# Reading a nanobody interface on a TetR-like C-terminal domain

Target, a TetR-like C-terminal domain-containing protein from Paenibacillus: MLFEHIYEHSAIYTVFMKSDMLIVLREKMFIALKKISTEELVYTRKDIDEELLIIYSLNALLGLIFHWVESSFKHSPAYMQEQLVKIINYHPTVAKTAIKGSTKR

Starting binder, a nanobody: EVQLVESGGGLVQAGGSLRLFCAASGFTDDYLFIAWLRQAPGKRREWVALIFDDGEIHYADSVKDRFTISRDNAKNTVSLQMNSLKPEDTAIYFCARLDFFFPLLWGQGTQVTVSS

Backbone model:
């Protein structure tokens, strides 16, 4: 849904693709989304610093979105959504980090 | 639902001036920016000027010092003053708004024709 929304309105993003305005746009989106996240979302985890969670999550999401924009929307919106879900659910282990020559079992 | 309506287009001789208006209906407050874009025949749509919600303004190099964007938040309007118009400014001019939780909104456009 998010990536489909961005793609459906990709004309505005492609207008800025080859200018330094893309960097400005990303900065403005981060500031605005941080304000919304701070003012309108309810956080129930007491053992996680809310500000750090917001900074981490927004930068990760914007990084993925703006990489996609800069690639001229190389991947489909469905692929981007699918990969985001997989990344969020990723639980890294040594076997999942592409270890050279290691096998067992 | 928010709708954008452009007005103020027309035919003008080179060196002349026009003022475009963009009016929103519905509601406002939660947007990233409001921008003027244009599309000349056979060309891709390009941005012309924009104003962020915090008031920061940017212009494309091709119109800098000739065009001025301004905003009246009380009237939910954005205007584009276009001075020293050139034939290459001939295009359909669009008002666009990016909202965080709502789709990007486009007006229908207003034609500006600059004759030599």
């Amino acid at each position: 849904m998010l990536f489909e929304h961005i793609y459906e309105h990709s004309a505005i993003y492609t207008v800025f693709m080859k200018s330094d305005m893309l960097i400005v746009l990303r900065e403005k989106m981060f500031i605005a989304l941080k304000k919304i996240s701070t003012e309108e979302l309810v956080y129930t985890r007491k053992d996680i610093d809310e500000e750090l969670l917001i900074i981490y999550s927004l930068n990760a999401l914007l990084g993925l979105i703006f990489h996609w924009v800069e690639s001229s929307f190389k991947h489909s919106p469905a692929y981007m959504q699918e990969q985001l879900v997989k990344i969020i659910n990723y639980h890294p282990t040594v076997a999942k980090t592409a270890i050279k020559g290691s096998t067992k079992r | 639902e928010v709708q954008l309506v452009e007005s103020g287009g027309g035919l003008v001789q080179a060196g002349g001036s026009l003022r475009l208006f963009c009016a929103a209906s519905g509601f406002t407050d939660d947007y990233l920016f409001i921008a003027w874009l244009r599309q000349a025949p056979g060309k891709r749509r390009e941005w012309v000027a924009l104003i962020f919600d915090d008031g920061e303004i940017h212009y494309a190099d091709s119109v800098k010092d000739r065009f001025t964007i301004s905003r009246d938040n009380a009237k939910n309007t954005v205007s584009l003053q276009m001075n020293s118009l050139k034939p290459e400014d001939t295009a359909i001019y669009f008002c666009a708004r990016l909202d965080f939780f709502f789709p990007l909104l486009w007006g229908q456009g207003t034609q500006v024709t600059v004759s030599s």

Residues are numbered sequentially along each chain as shown, not by an antibody scheme. Everything said here about structure and binding comes from computer prediction, not from experiment.

The modelled site is a largely greasy helical surface. Target residues Ile12, Phe16, Met21, Val24, Leu25, Met29, Ala32, Leu33 and Ile36 supply most of it, while Lys28 adds a positive charge and His5, His9 and Tyr13 offer polar groups. In the starting binder, Phe33 (CDR1), Leu50 and Phe52 (CDR2) and Phe100 (CDR3) cover the greasy part, and Asp54 and Glu56 (CDR2) pair with Lys28. Each trial below is compared with the parent sequence, the best design so far.

## Trial 1: position 54

I wonder if you could help me understand the effect of aspartate 54 to threonine on how well the binder recognises the target.

Recognition is predicted to suffer, so the parent sequence stays. Asp54, in CDR2, forms a salt bridge with the target's Lys28. Thr54 has no reliably modelled position. Threonine carries no charge, so the loss of that ion pair is a likely reason.

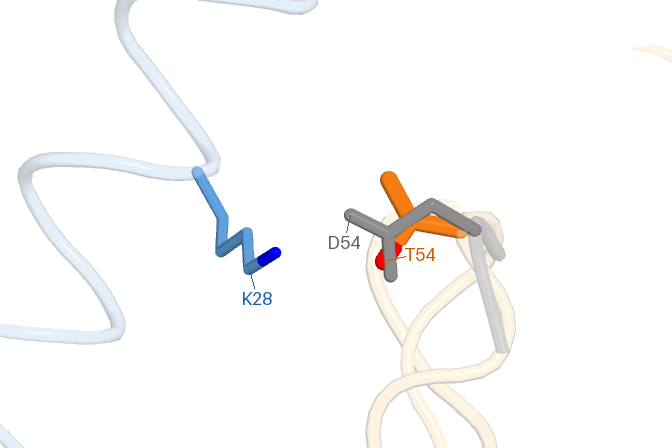
Close-up of aspartate 54 to threonine laid onto the earlier design's pose, with the old side chain gray, the new one orange and the target's Lys28 blue. These views use one predicted model apiece and draw its polar contacts as dashes; some don't hold up in repeat predictions, and the text doesn't count them.

## Trial 2: positions 33, 100 and 102

Label the variant with phenylalanine 33 to aspartate, phenylalanine 100 to tyrosine and phenylalanine 102 to leucine as gain, loss, or neutral with respect to binding.

Loss, by prediction; the parent sequence is kept. Phe33 sits against the target's Ile12, Phe16 and Leu25, and Phe100 against Met29, Ala32, Leu33 and Ile36, while Phe102 only grazes His5. None of the replacements is placed with confidence. A charged aspartate probably suits the greasy patch poorly, but the three substitutions came together and their shares can't be separated.

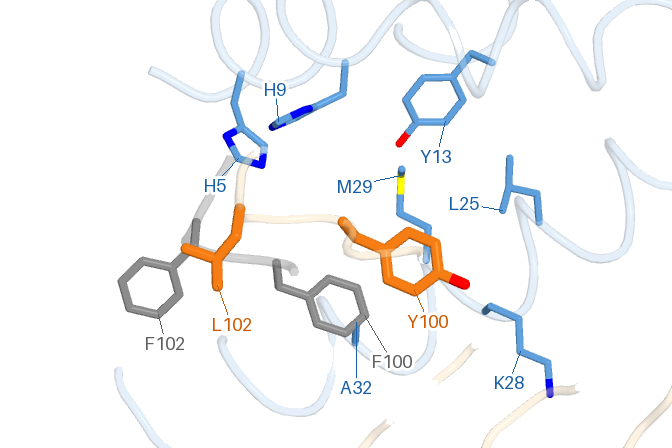
Close-up of phenylalanine 100 to tyrosine and phenylalanine 102 to leucine, near target residues including His5, Met29 and Leu33.

## Trial 3: position 58

Is histidine 58 to tyrosine something I'd regret ordering, binding-wise?

Not really; predicted binding is about the same, and the parent sequence is retained. His58, in CDR2, rests on the target's Met21. Tyr58 keeps that contact and also reaches Val24. Both side chains are aromatic with a polar group, which may be why the exchange is tolerated; the extra contact brings no visible benefit.

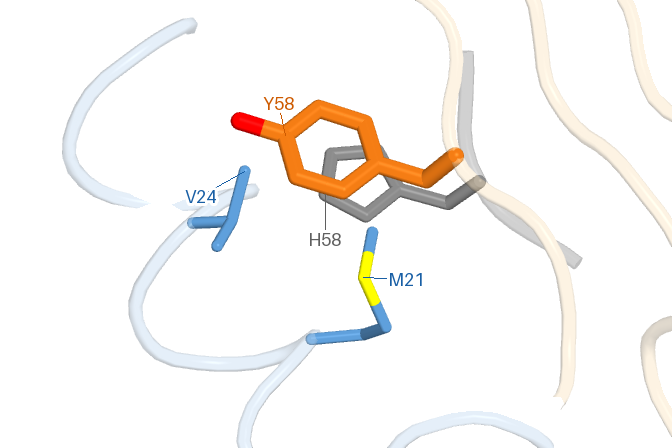
Close-up of histidine 58 to tyrosine, with the target's Met21 and Val24.

## Trial 4: position 98

Suppose leucine 98 to glutamate were introduced into the binder. What would happen to its binding?

It would be expected to improve, and this variant becomes the parent sequence. Leu98, in CDR3, makes only slight contact with the target's Tyr13 and Leu25. Glu98 hydrogen-bonds to His9 and Tyr13 and lies against both. A polar, charged side chain plausibly suits these polar neighbours better than leucine does. The gain comes even though Leu32 loses its contact with Leu25.

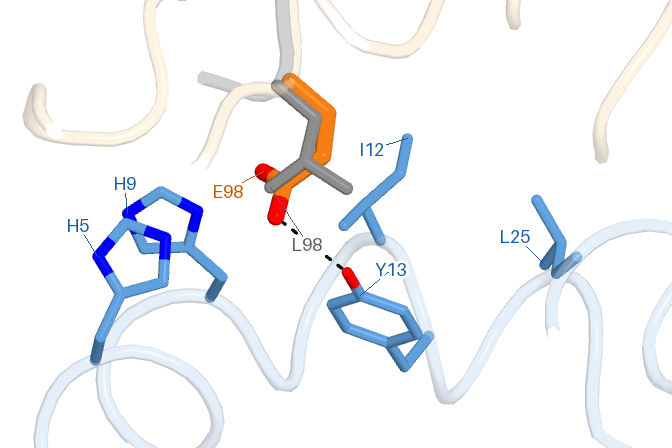
Close-up of leucine 98 to glutamate, with target residues including His9, Tyr13 and Leu25.

## Trial 5: position 100

Does the phenylalanine 100 to proline variant bind the target less well than the parent sequence?

No, it is predicted to bind better, and it is carried forward. Phe100, in CDR3, covers the target's Met29, Ala32 and Leu33. Pro100 gives up those contacts, but its backbone hydrogen-bonds to His5, and neighbouring Phe101 now touches Leu33. Proline's small, rigid ring may favour this loop arrangement, though the contacts alone don't settle it.

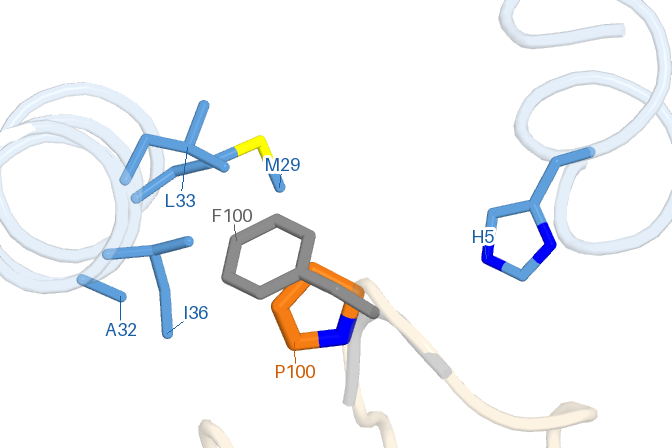
Close-up of phenylalanine 100 to proline, with the target's His5, Met29, Ala32, Leu33 and Ile36.

## Trial 6: position 33

I wonder if you could help me understand the effect of phenylalanine 33 to tryptophan on how well the binder recognises the target.

Recognition is predicted to suffer badly, and the parent sequence stands. Phe33 touches the target's Ile12, Phe16 and Leu25; Trp33 keeps only Ile12. Contacts also vanish in CDR3: Glu98 with Tyr13, the Pro100 backbone with His5, and Phe101 with Leu33. The larger tryptophan probably doesn't fit beside the loops as they are in this parent sequence.

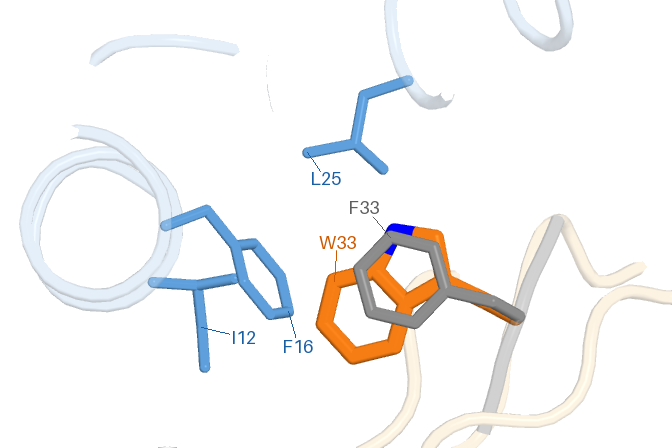
Close-up of phenylalanine 33 to tryptophan, with the target's Ile12, Phe16 and Leu25.

## Trial 7: position 58

Label the histidine 58 to leucine variant as gain, loss, or neutral with respect to binding.

Loss, and a large one by prediction; the parent sequence is unchanged. His58 now touches the target's Met21 and Val24, and Leu58 touches the same two. The one recorded loss is nearby, where Phe52 no longer meets Met21. Leucine lacks the aromatic ring and polar group that histidine and tyrosine share, which may matter, but the contacts hardly explain so large a drop.

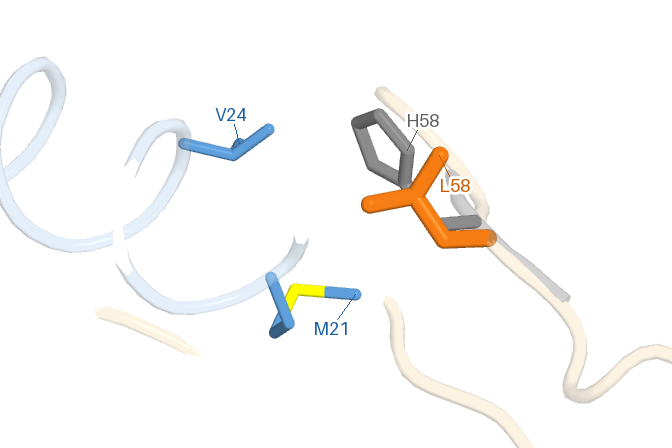
Close-up of histidine 58 to leucine, with the target's Met21 and Val24.

## Trial 8: position 52

Is phenylalanine 52 to valine something I'd regret ordering, binding-wise?

Probably; predicted binding gets far worse, and the parent sequence is kept. Phe52, in CDR2, lies across the target's Met21, Val24, Leu25 and Lys28. Val52 isn't modelled reliably enough to list contacts. Valine is greasy but much smaller, so it probably can't cover the same surface.

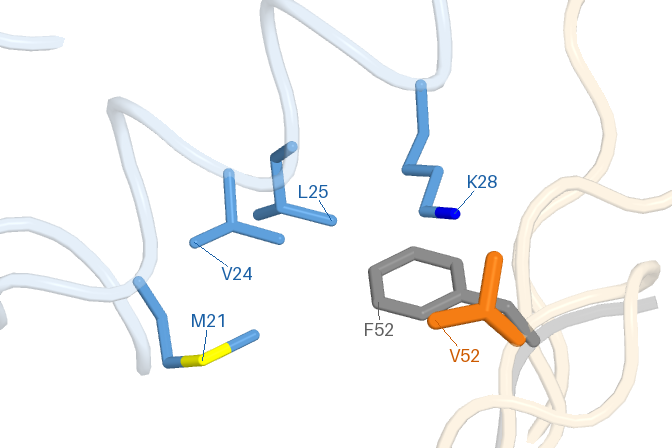
Close-up of phenylalanine 52 to valine laid onto the earlier design's pose, with the target's Met21, Val24, Leu25 and Lys28.

## Trial 9: position 52

Suppose phenylalanine 52 to tryptophan were introduced into the binder. What would happen to its binding?

It would be expected to weaken greatly, so the parent sequence remains. Trp52 touches the same four target residues as Phe52. The losses lie elsewhere: Glu56 with Lys28, Glu98 with Tyr13, and Phe101 with Leu33. Tryptophan's extra bulk may disturb the surrounding fit.

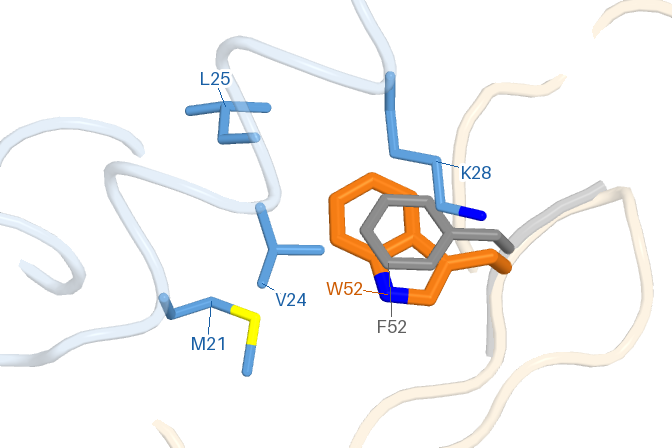
Close-up of phenylalanine 52 to tryptophan, with the target's Met21, Val24, Leu25 and Lys28.

## Trial 10: positions 32, 52 and 101

Does the variant with leucine 32 to valine, phenylalanine 52 to tryptophan and phenylalanine 101 to asparagine bind the target less well than the parent sequence?

Yes, far less well by prediction, and it is not carried forward. Leu32 had touched the target's Lys28 and Met29, and Phe101 had touched Leu33 and Ile36; Val32 and Asn101 hold no lasting contact. Trp52 keeps Val24, Leu25 and Lys28 but loses Met21. Tryptophan 52 already did badly alone, so the other two substitutions can't be judged separately.

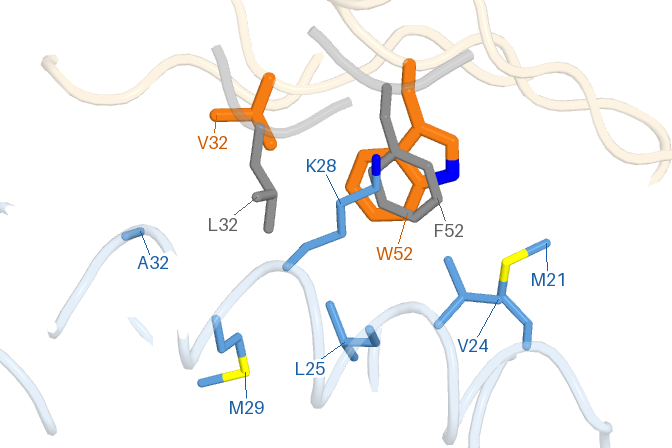
Close-up of phenylalanine 52 to tryptophan and leucine 32 to valine, with target residues including Met21, Leu25, Lys28 and Met29.

## Trial 11: positions 54, 101 and 102

I wonder if you could help me understand the effect of aspartate 54 to glutamate, phenylalanine 101 to isoleucine and phenylalanine 102 to valine on how well the binder recognises the target.

Recognition is predicted to suffer, and the parent sequence holds. Glu54 keeps the salt bridge with the target's Lys28, and the backbone of Val102 keeps its hydrogen bond to His9. Ile101, however, touches only Ile36, where Phe101 also met Leu33, and Glu56 no longer rests on Lys28. The smaller side chain at 101 may contribute, but nothing here isolates it.

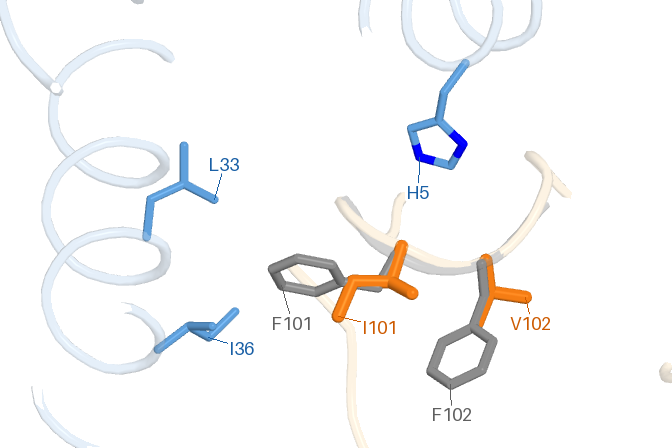
Close-up of phenylalanine 101 to isoleucine and phenylalanine 102 to valine, with the target's His5, Leu33 and Ile36.

## Trial 12: position 33

Label the phenylalanine 33 to isoleucine variant as gain, loss, or neutral with respect to binding.

Loss, predicted to be large; the parent sequence stays. Phe33 covers the target's Ile12, Phe16 and Leu25, whereas Ile33 has no dependable placement. Isoleucine is greasy but lacks an aromatic ring, so greasiness alone is probably not enough here.

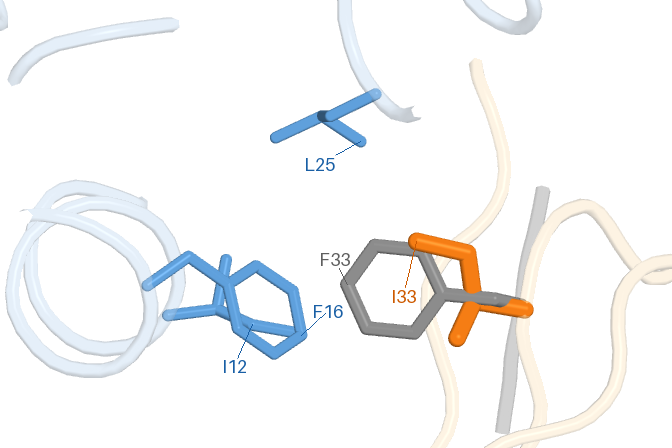
Close-up of phenylalanine 33 to isoleucine, with the target's Ile12, Phe16 and Leu25.

## Trial 13: position 52

Is phenylalanine 52 to tyrosine something I'd regret ordering, binding-wise?

Probably; predicted binding gets far worse, and the parent sequence is retained. Phe52 spans the target's Met21, Val24, Leu25 and Lys28, while Tyr52 can't be placed with confidence. Tyrosine adds a polar hydroxyl to nearly the same ring, which may be unwelcome in this mostly greasy spot.

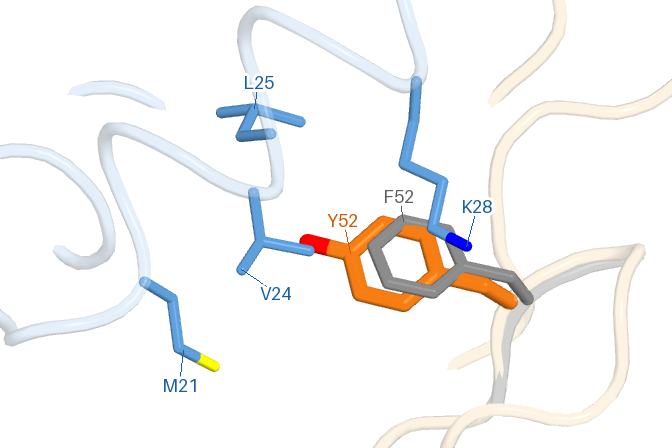
Close-up of phenylalanine 52 to tyrosine, with the target's Met21, Val24, Leu25 and Lys28.

## Trial 14: positions 33, 103 and 104

Suppose phenylalanine 33 to tryptophan, proline 103 to serine and leucine 104 to valine were introduced into the binder together. What would happen to its binding?

It would be expected to improve, and this variant becomes the parent sequence. Trp33 now touches all three of Phe33's partners: Ile12, Phe16 and Leu25. Ser103 hydrogen-bonds to the target's His5, and Val104 keeps its backbone hydrogen bond to His9 but gives up Ile12. Pro100 gains Ala32, Leu33 and Ile36 while losing its bond to His5, and Glu98 loses His9. Tryptophan 33 failed alone, so the smaller CDR3 side chains may help accommodate it; the credit belongs to the combination.

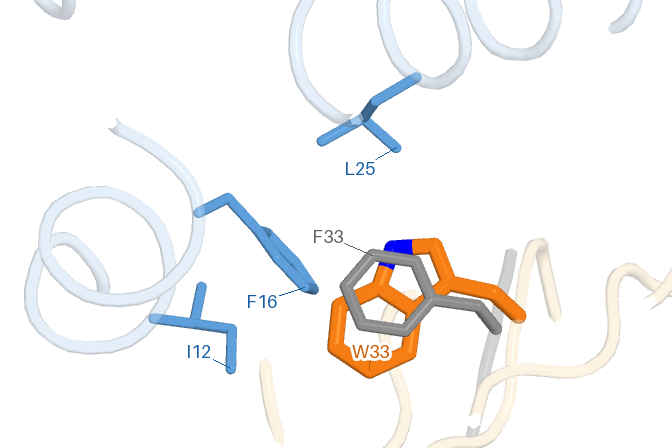
Close-up of phenylalanine 33 to tryptophan, with the target's Ile12, Phe16 and Leu25.

## Trial 15: position 104

Does the valine 104 to leucine variant bind the target less well than the parent sequence?

Yes, far less well by prediction, so valine stays. Leu104 still touches the target's His9 but loses the backbone hydrogen bond to it. Phe102 gains Leu2 and His5, yet contacts disappear between Leu32 and Met29, Phe52 and Leu25, and Glu98 and Tyr13. The bulkier leucine probably fits poorly now that tryptophan is at 33.

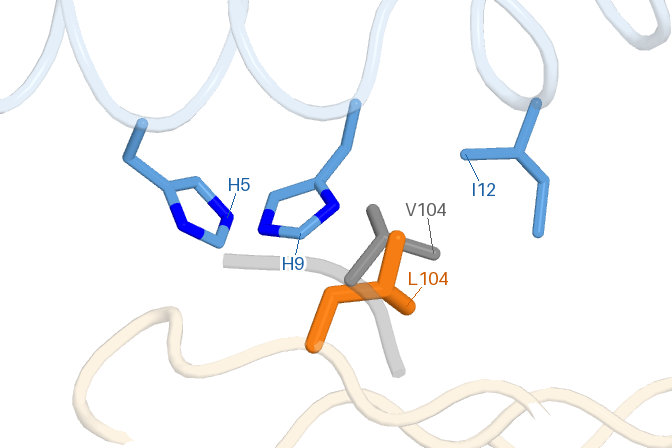
Close-up of valine 104 to leucine, with the target's His5, His9 and Ile12.

## Trial 16: positions 50, 99 and 102

I wonder if you could help me understand the effect of leucine 50 to aspartate, aspartate 99 to glutamate and phenylalanine 102 to leucine on how well the binder recognises the target.

Recognition is predicted to suffer badly, and the parent sequence is kept. Leu50 rests on the target's Phe16 and Met21, and Phe102 now reaches Ile6, Tyr13, Met29, Leu62, Ile65 and Phe66; Asp99 barely meets Met29. None of the replacements has a trustworthy position. A charge at 50 probably sits badly against greasy residues, but the three effects can't be separated.

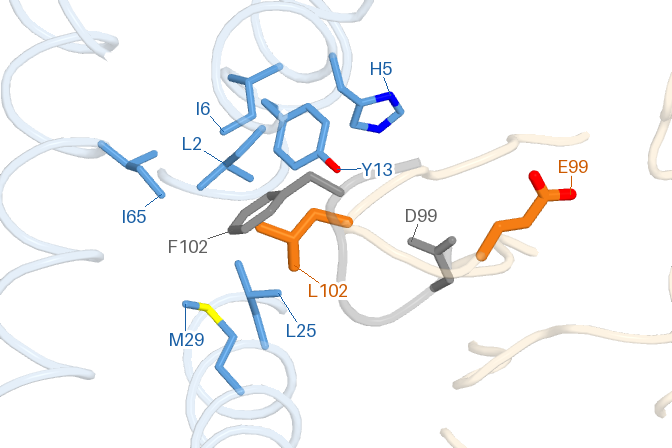
Close-up of phenylalanine 102 to leucine and aspartate 99 to glutamate, with target residues including Ile6, Tyr13, Met29 and Ile65.

## The best design and what this target wants

The best sequence overall is the one from trial 14, predicted to bind far better than the start. It carries Trp33, Glu98, Pro100, Ser103 and Val104.

Final binder: EVQLVESGGGLVQAGGSLRLFCAASGFTDDYLWIAWLRQAPGKRREWVALIFDDGEIHYADSVKDRFTISRDNAKNTVSLQMNSLKPEDTAIYFCAREDPFFSVLWGQGTQVTVSS

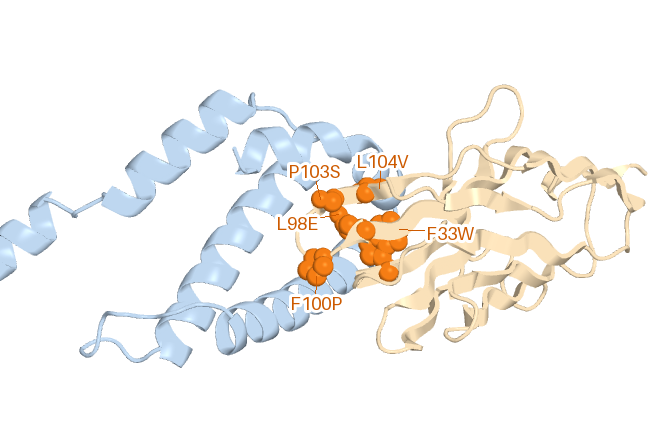
The whole final complex, with the target pale blue, the binder pale orange and the side chains that differ from the start as orange spheres.

The predictions favor a greasy, aromatic centre with polar contacts around it. Position 52 wants phenylalanine: valine, tryptophan and tyrosine all do far worse. Position 33 wants an aromatic ring, and tryptophan helps only alongside Ser103 and Val104. With Trp33 present, valine is clearly preferred to leucine at 104.

Near Lys28, a negative charge at 54 looks useful, and Glu56 makes a similar salt bridge, though it was never varied. Glutamate suits 98, close to Tyr13, and proline suits 100. Position 58 accepts histidine or tyrosine but not leucine.

Leu50, Phe101 and Phe102 cover greasy target residues in the final model. Replacing them appears only in losing combinations, so keeping them is sensible rather than proven. Best avoided are charges facing the greasy patch and loss of the negative charge at 54. Nor should one assume that a larger side chain, or one that keeps its own contacts, will improve the predicted binding.